Editing a nanobody against the RNA-binding domain of Rho

A phenylalanine on a loop, flanked by aromatic side chains on nearby strands and by charged residues, marks the site studied here. The target is the RNA-binding domain of transcription termination factor Rho from Borreliella burgdorferi. All structures and binding effects described are computed predictions, not laboratory measurements.

Target sequence: DVLFTGVLDVLSDGYGFLRTASNSYLSGGNDVYVSPSQIRLFNLRTGDILYGQIRSPRDGERFFAMVKIKSINDQD

Starting nanobody: QLQLVESGGGLVQPGGSLRLSCAASGFDFSSYFMAWVRQPHGKGLEYIATISEDGSSIYYSDSVKGRFTISRDNAKNTLYLQMNSLKPEDTAMYYCARLDFDDDGQTLYKGQGTQVTVSS

Folding the sequences together gives this model.
Amino acid sequence: DVLFTGVLDVLSDGYGFLRTASNSYLSGGNDVYVSPSQIRLFNLRTGDILYGQIRSPRDGERFFAMVKIKSINDQD
Amino acid sequence: QLQLVESGGGLVQPGGSLRLSCAASGFDFSSYFMAWVRQPHGKGLEYIATISEDGSSIYYSDSVKGRFTISRDNAKNTLYLQMNSLKPEDTAMYYCARLDFDDDGQTLYKGQGTQVTVSS
């Protein structure tokens, strides 16, 4: 698994994407998917800075995905 | 009742151009990420271009970047792929696809496809 930091953009359907941070480059794509459950569970908002573990796309998926959030805005 | 109907494929010489279209129906087109994926004969599916709901985010594979352009017209429920500088390696079945996002991950729904063959 890969550690990644990015800025969250929550879309109207309740899922989101982390914008690629300048200090991290992902092959094949720039953004990381964040699920609706993660957003609800941690009360995440557009603009939050997330640090955590990401995984590569599974069969049929397009984007890397957040697996485990380790900090939000530098708080555990 | 979701339907994705691709058109515009065909036989073209190397260096040529094609424009693919996809007519979407049975869902709220403007609410979904859309993609073009392709499958060369005997190989797996490859995402080549992805576009967000309003077109504000666009992603290309390295193999087509600079040559292909994805676009959408939400008023007409239509997805497009402009393919320039075509190479024999671009020969594949091309599929219009809707990409769903949920807690279980990312799910691809593709149409029946249109064949693109690049050959001299």

Numbering runs sequentially along each chain, not by an antibody scheme. Each round edits the reference, the best binder so far.

Round 1. Binder D102 hydrogen-bonds to target Y33 through its own backbone. What does D102Y do?

Result: Predicted affinity is about the same, and the reference stays. Y102 keeps the bond, which needs no particular side chain.

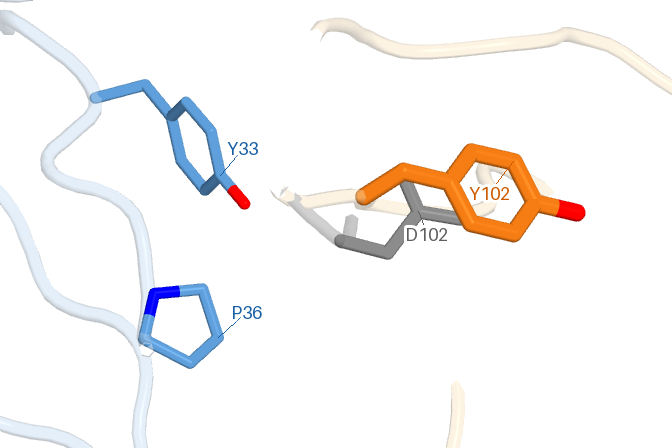
D102Y beside target Y33 and P36, with the old side chain gray, the new one orange and target residues blue. The close-ups each come from a single predicted structure, whose polar contacts are dashed; the text counts only contacts that most of the models share.

Round 2. Does reversing the charge with D102K matter at this backbone contact with target Y33?

Result: The predicted effect is neutral, and the edit is dropped. The bond persists, while new contacts from binder I58 and Y59 to target S27 bring no evident benefit.

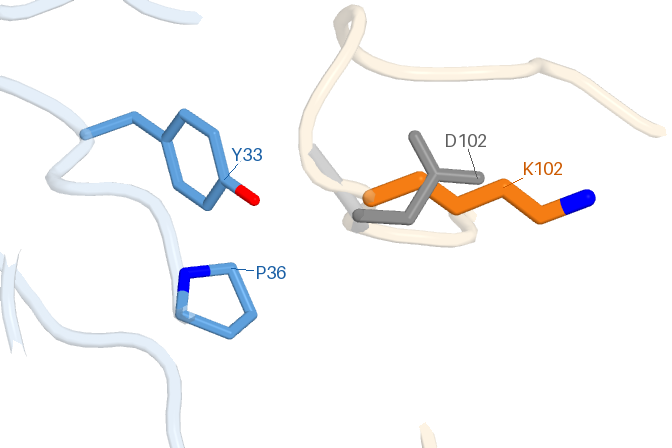
D102K beside target Y33 and P36.

Round 3. Binder E53 hydrogen-bonds to target Y15, D103 bonds to target S37, and Q106 grips the backbone of target R62 and F63. How does E53Y/D103N/Q106I fare?

Result: It underperforms by a wide margin in silico and is discarded. The binder cannot be placed reliably, so its contacts are unknown. Isoleucine cannot make glutamine's side-chain hydrogen bonds, a plausible cause, but no edit is isolated.

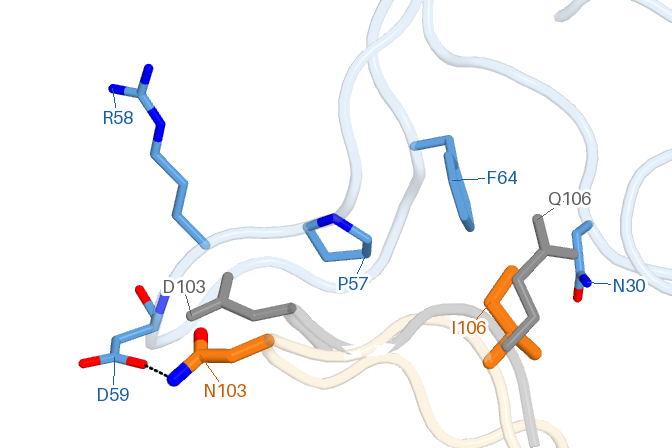
Q106I and D103N, with the old binder overlaid on the new pose, near target N30, P57, R58, D59 and F64.

Round 4. Binder S57 only grazes target R19. What follows from S57R?

Result: Predicted affinity is higher, and this design becomes the reference. R57 forms salt bridges with target D9 and D31 and rests against D9. Its longer reach probably outweighs the cost of approaching the positive target R19.

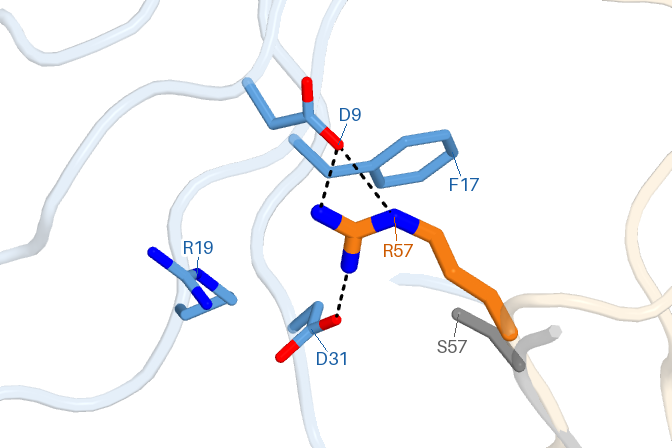
S57R among target D9, F17, R19 and D31.

Round 5. Binder R57 now pairs with those aspartates, while E53 and D102 bond to target Y15 and Y33, respectively. What does E53H/R57Y/D102S change?

Result: The design ties in silico, so the reference stands. H53 touches target L11, and S102 keeps the backbone bond. Y57 hydrogen-bonds to target D9 and R19 and also lies against target L11, F17 and Y25, which may compensate for the lost salt bridges.

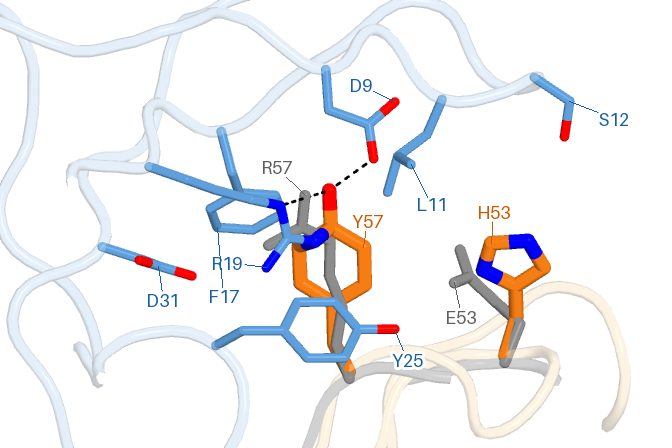
R57Y and E53H with target D9, L11, S12, F17, R19, Y25 and D31.

Round 6. Binder E53 bonds to target Y15 near the like-charged target D13, I58 has no stable contact, and D102 bonds to target Y33. What about E53Q/I58K/D102S?

Result: The modelled interface improves slightly, and all three edits carry forward. Q53 and S102 preserve the bonds, and K58 finds no steady partner. Removing negative charge beside target D13 may help, though this is not tested alone.

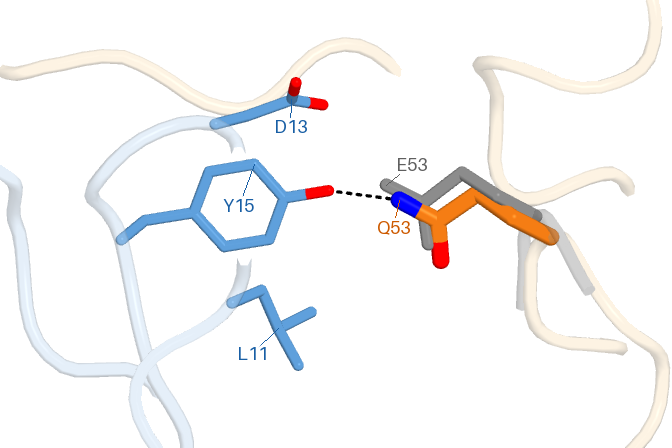
E53Q near target L11, D13 and Y15.

Round 7. Binder D28 makes no lasting contact with the target. Does D28T matter?

Result: Predicted affinity is essentially unchanged, as is the reference. T28 also lacks a partner, probably lying outside the interface.

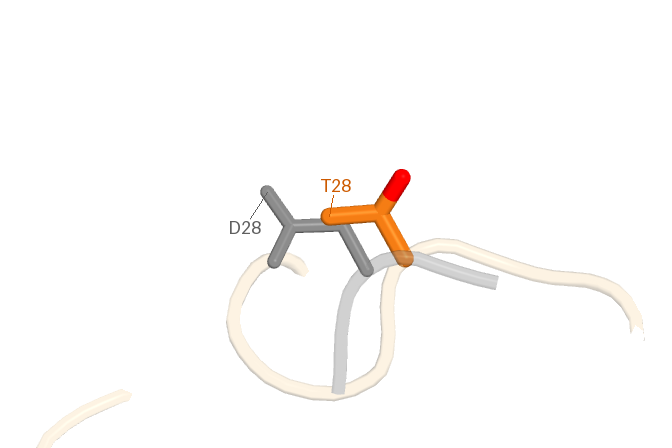
D28T, with no target residue close enough to draw.

Round 8. Binder F101 nestles among target Y15, F17, Y33 and F63. What happens with F101V?

Result: The variant is predicted to bind far more weakly and is rejected. V101 retains target Y15 and Y33 but loses F17 and F63, and binder D103 loses a salt bridge to target R40. Despite contacts gained elsewhere, valine seems too small for this aromatic cluster.

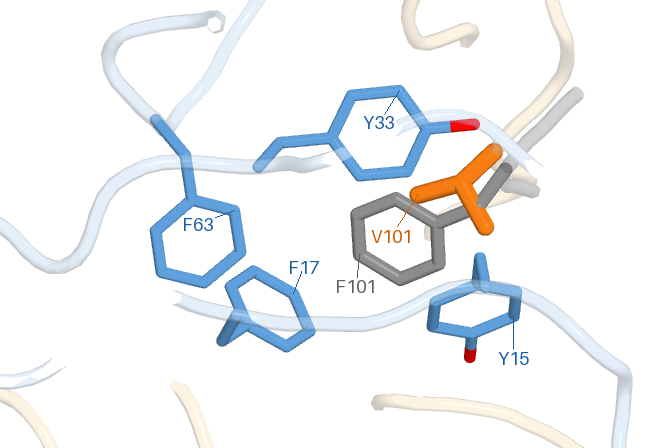
F101V among target Y15, F17, Y33 and F63.

Round 9. Binder Q53 bonds to target Y15, R57 pairs with target D9 and D31, and S102 bonds to target Y33. How does Q53K/R57S/S102D compare?

Result: Predicted affinity is much lower, and the reference holds. K53 trades its hydrogen bond for a salt bridge with target D13, S57 hardly reaches the target, and D102 keeps the backbone bond. Binder Y59 loses its hydrogen bond to target D31, and D103 its salt bridge to target R40. Together, the losses appear to outweigh the gains.

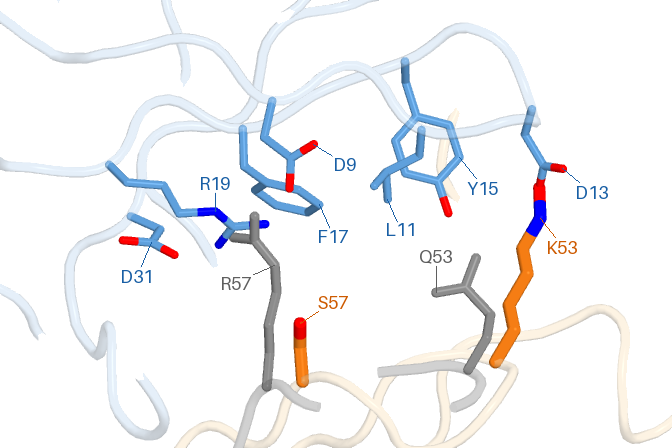
Q53K and R57S with target D9, L11, D13, Y15, F17, R19 and D31.

Round 10. Binder D28 and D100 lack steady contacts, whereas R57 bridges to target D9 and D31. What does D28T/R57Y/D100T do?

Result: The predicted effect is neutral, and nothing is kept. Neither threonine engages the target. Y57 bonds to target D9 and leans on R19, again suggesting that tyrosine can stand in for arginine.

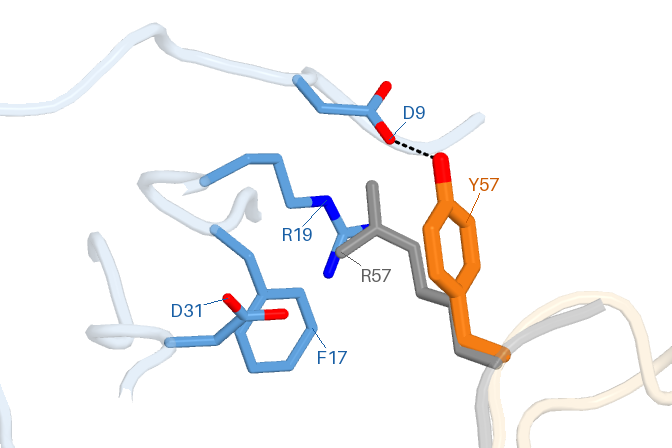
R57Y among target D9, F17, R19 and D31.

Round 11. Binder R57 holds the same salt bridges, K58 has no steady partner, and L108 brushes target G60. What comes of R57S/K58T/L108K?

Result: The modelled interface deteriorates, and the edits are dropped. S57 merely skims target R19, while T58 and K108 engage as little as their predecessors. Shortening residue 57 is the likeliest cause, although the other edits may contribute.

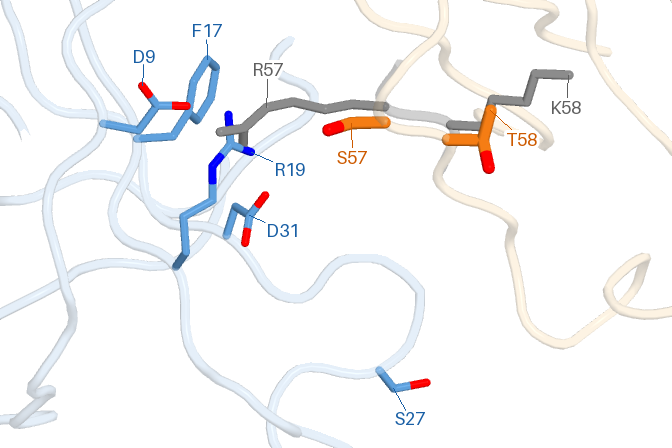
R57S and K58T with target D9, F17, R19, S27 and D31.

Round 12. Binder Q53 bonds to target Y15, while D28 and T107 have no stable contacts. How does D28T/Q53H/T107S perform?

Result: It roughly matches the reference in silico and is not adopted. H53 exchanges the bond for contact with target L11, and T28 and S107 remain unengaged. Binder R57 loses its bridge to target D9, perhaps offset by its packing against target R19 and by binder T50 meeting target R62.

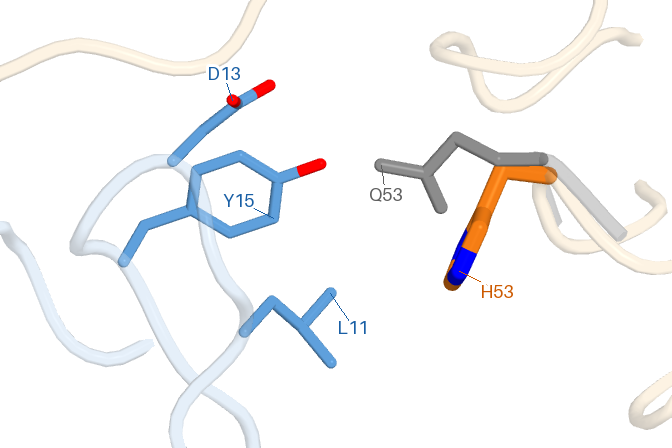
Q53H near target L11, D13 and Y15.

Round 13. Binder S52 has no steady partner, Q53 bonds to target Y15, and the D104 backbone bonds to target R58. What is the effect of S52D/Q53P/D104E?

Result: Predicted affinity hardly moves, so the reference remains. E104 keeps the backbone bond, and neither D52 nor P53 holds a contact. The bond to target Y15 therefore looks dispensable here.

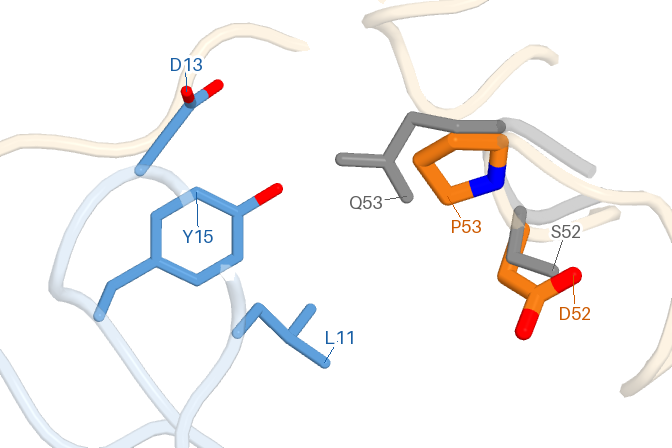
Q53P and S52D near target L11, D13 and Y15.

Round 14. Binder S52 and T107 lack stable contacts, and D104 has its backbone bond to target R58. What does S52D/D104E/T107S do?

Result: This design is predicted to bind slightly more tightly and becomes the reference. D52 and S107 stay unengaged and E104 only grazes target R58, so their contacts do not explain the gain. Elsewhere, binder T50 bonds to target R62, and binder R57 and Y59 engage target R19, but these contacts also appear in designs that do not improve.

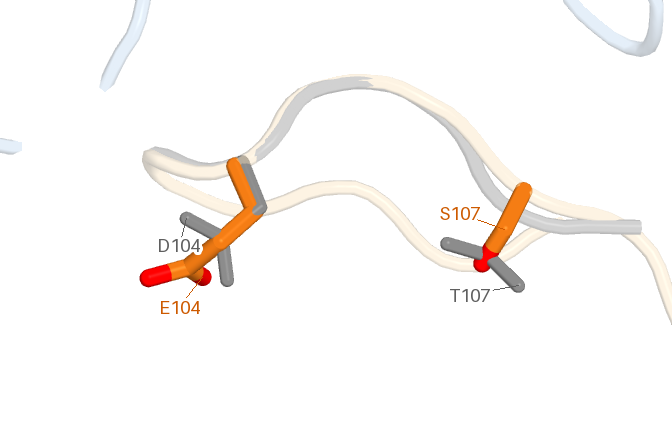
D104E and T107S, with no target residue close enough to draw.

The best design overall carries S52D/E53Q/S57R/I58K/D102S/D104E/T107S. It far outperforms the start in silico, and its interface is predicted with moderate confidence.

Final sequence: QLQLVESGGGLVQPGGSLRLSCAASGFDFSSYFMAWVRQPHGKGLEYIATIDQDGSRKYYSDSVKGRFTISRDNAKNTLYLQMNSLKPEDTAMYYCARLDFSDEGQSLYKGQGTQVTVSS

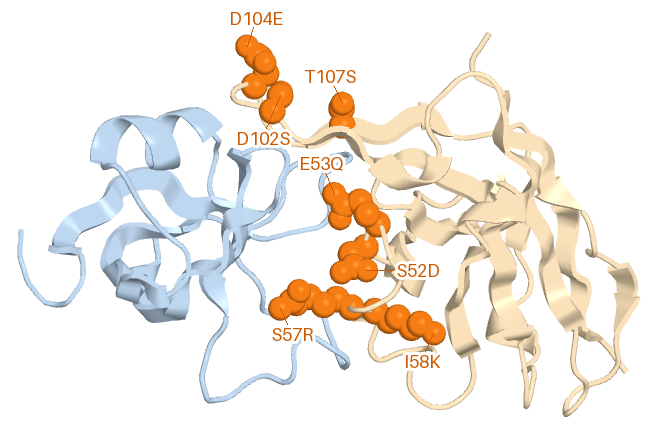
The final complex, with the target pale blue, the binder pale orange and side chains that differ from the start as orange spheres.

The predictions favor a large aromatic side chain at binder position 101, filling the space among target Y15, F17, Y33 and F63. Binder F33, Y47 and Y59 add packing, though none is varied. Position 57 appears to need reach more than charge: arginine and tyrosine both serve, and the final R57 lies against target R19 without its earlier salt bridges. Binder D103, facing target S37 and R40, and Q106, bonding to the target's loop backbone, seem worth preserving, although they are edited only together.

Binder position 102 tolerates varied side chains, probably because its backbone makes the contact, and position 53 accepts glutamine, histidine or proline. The predictions argue against shrinking 101 to valine and, less directly, against serine at 57. Tyrosine or lysine at 53 and isoleucine at 106 warrant caution, since each appears only in a combination with much lower predicted affinity.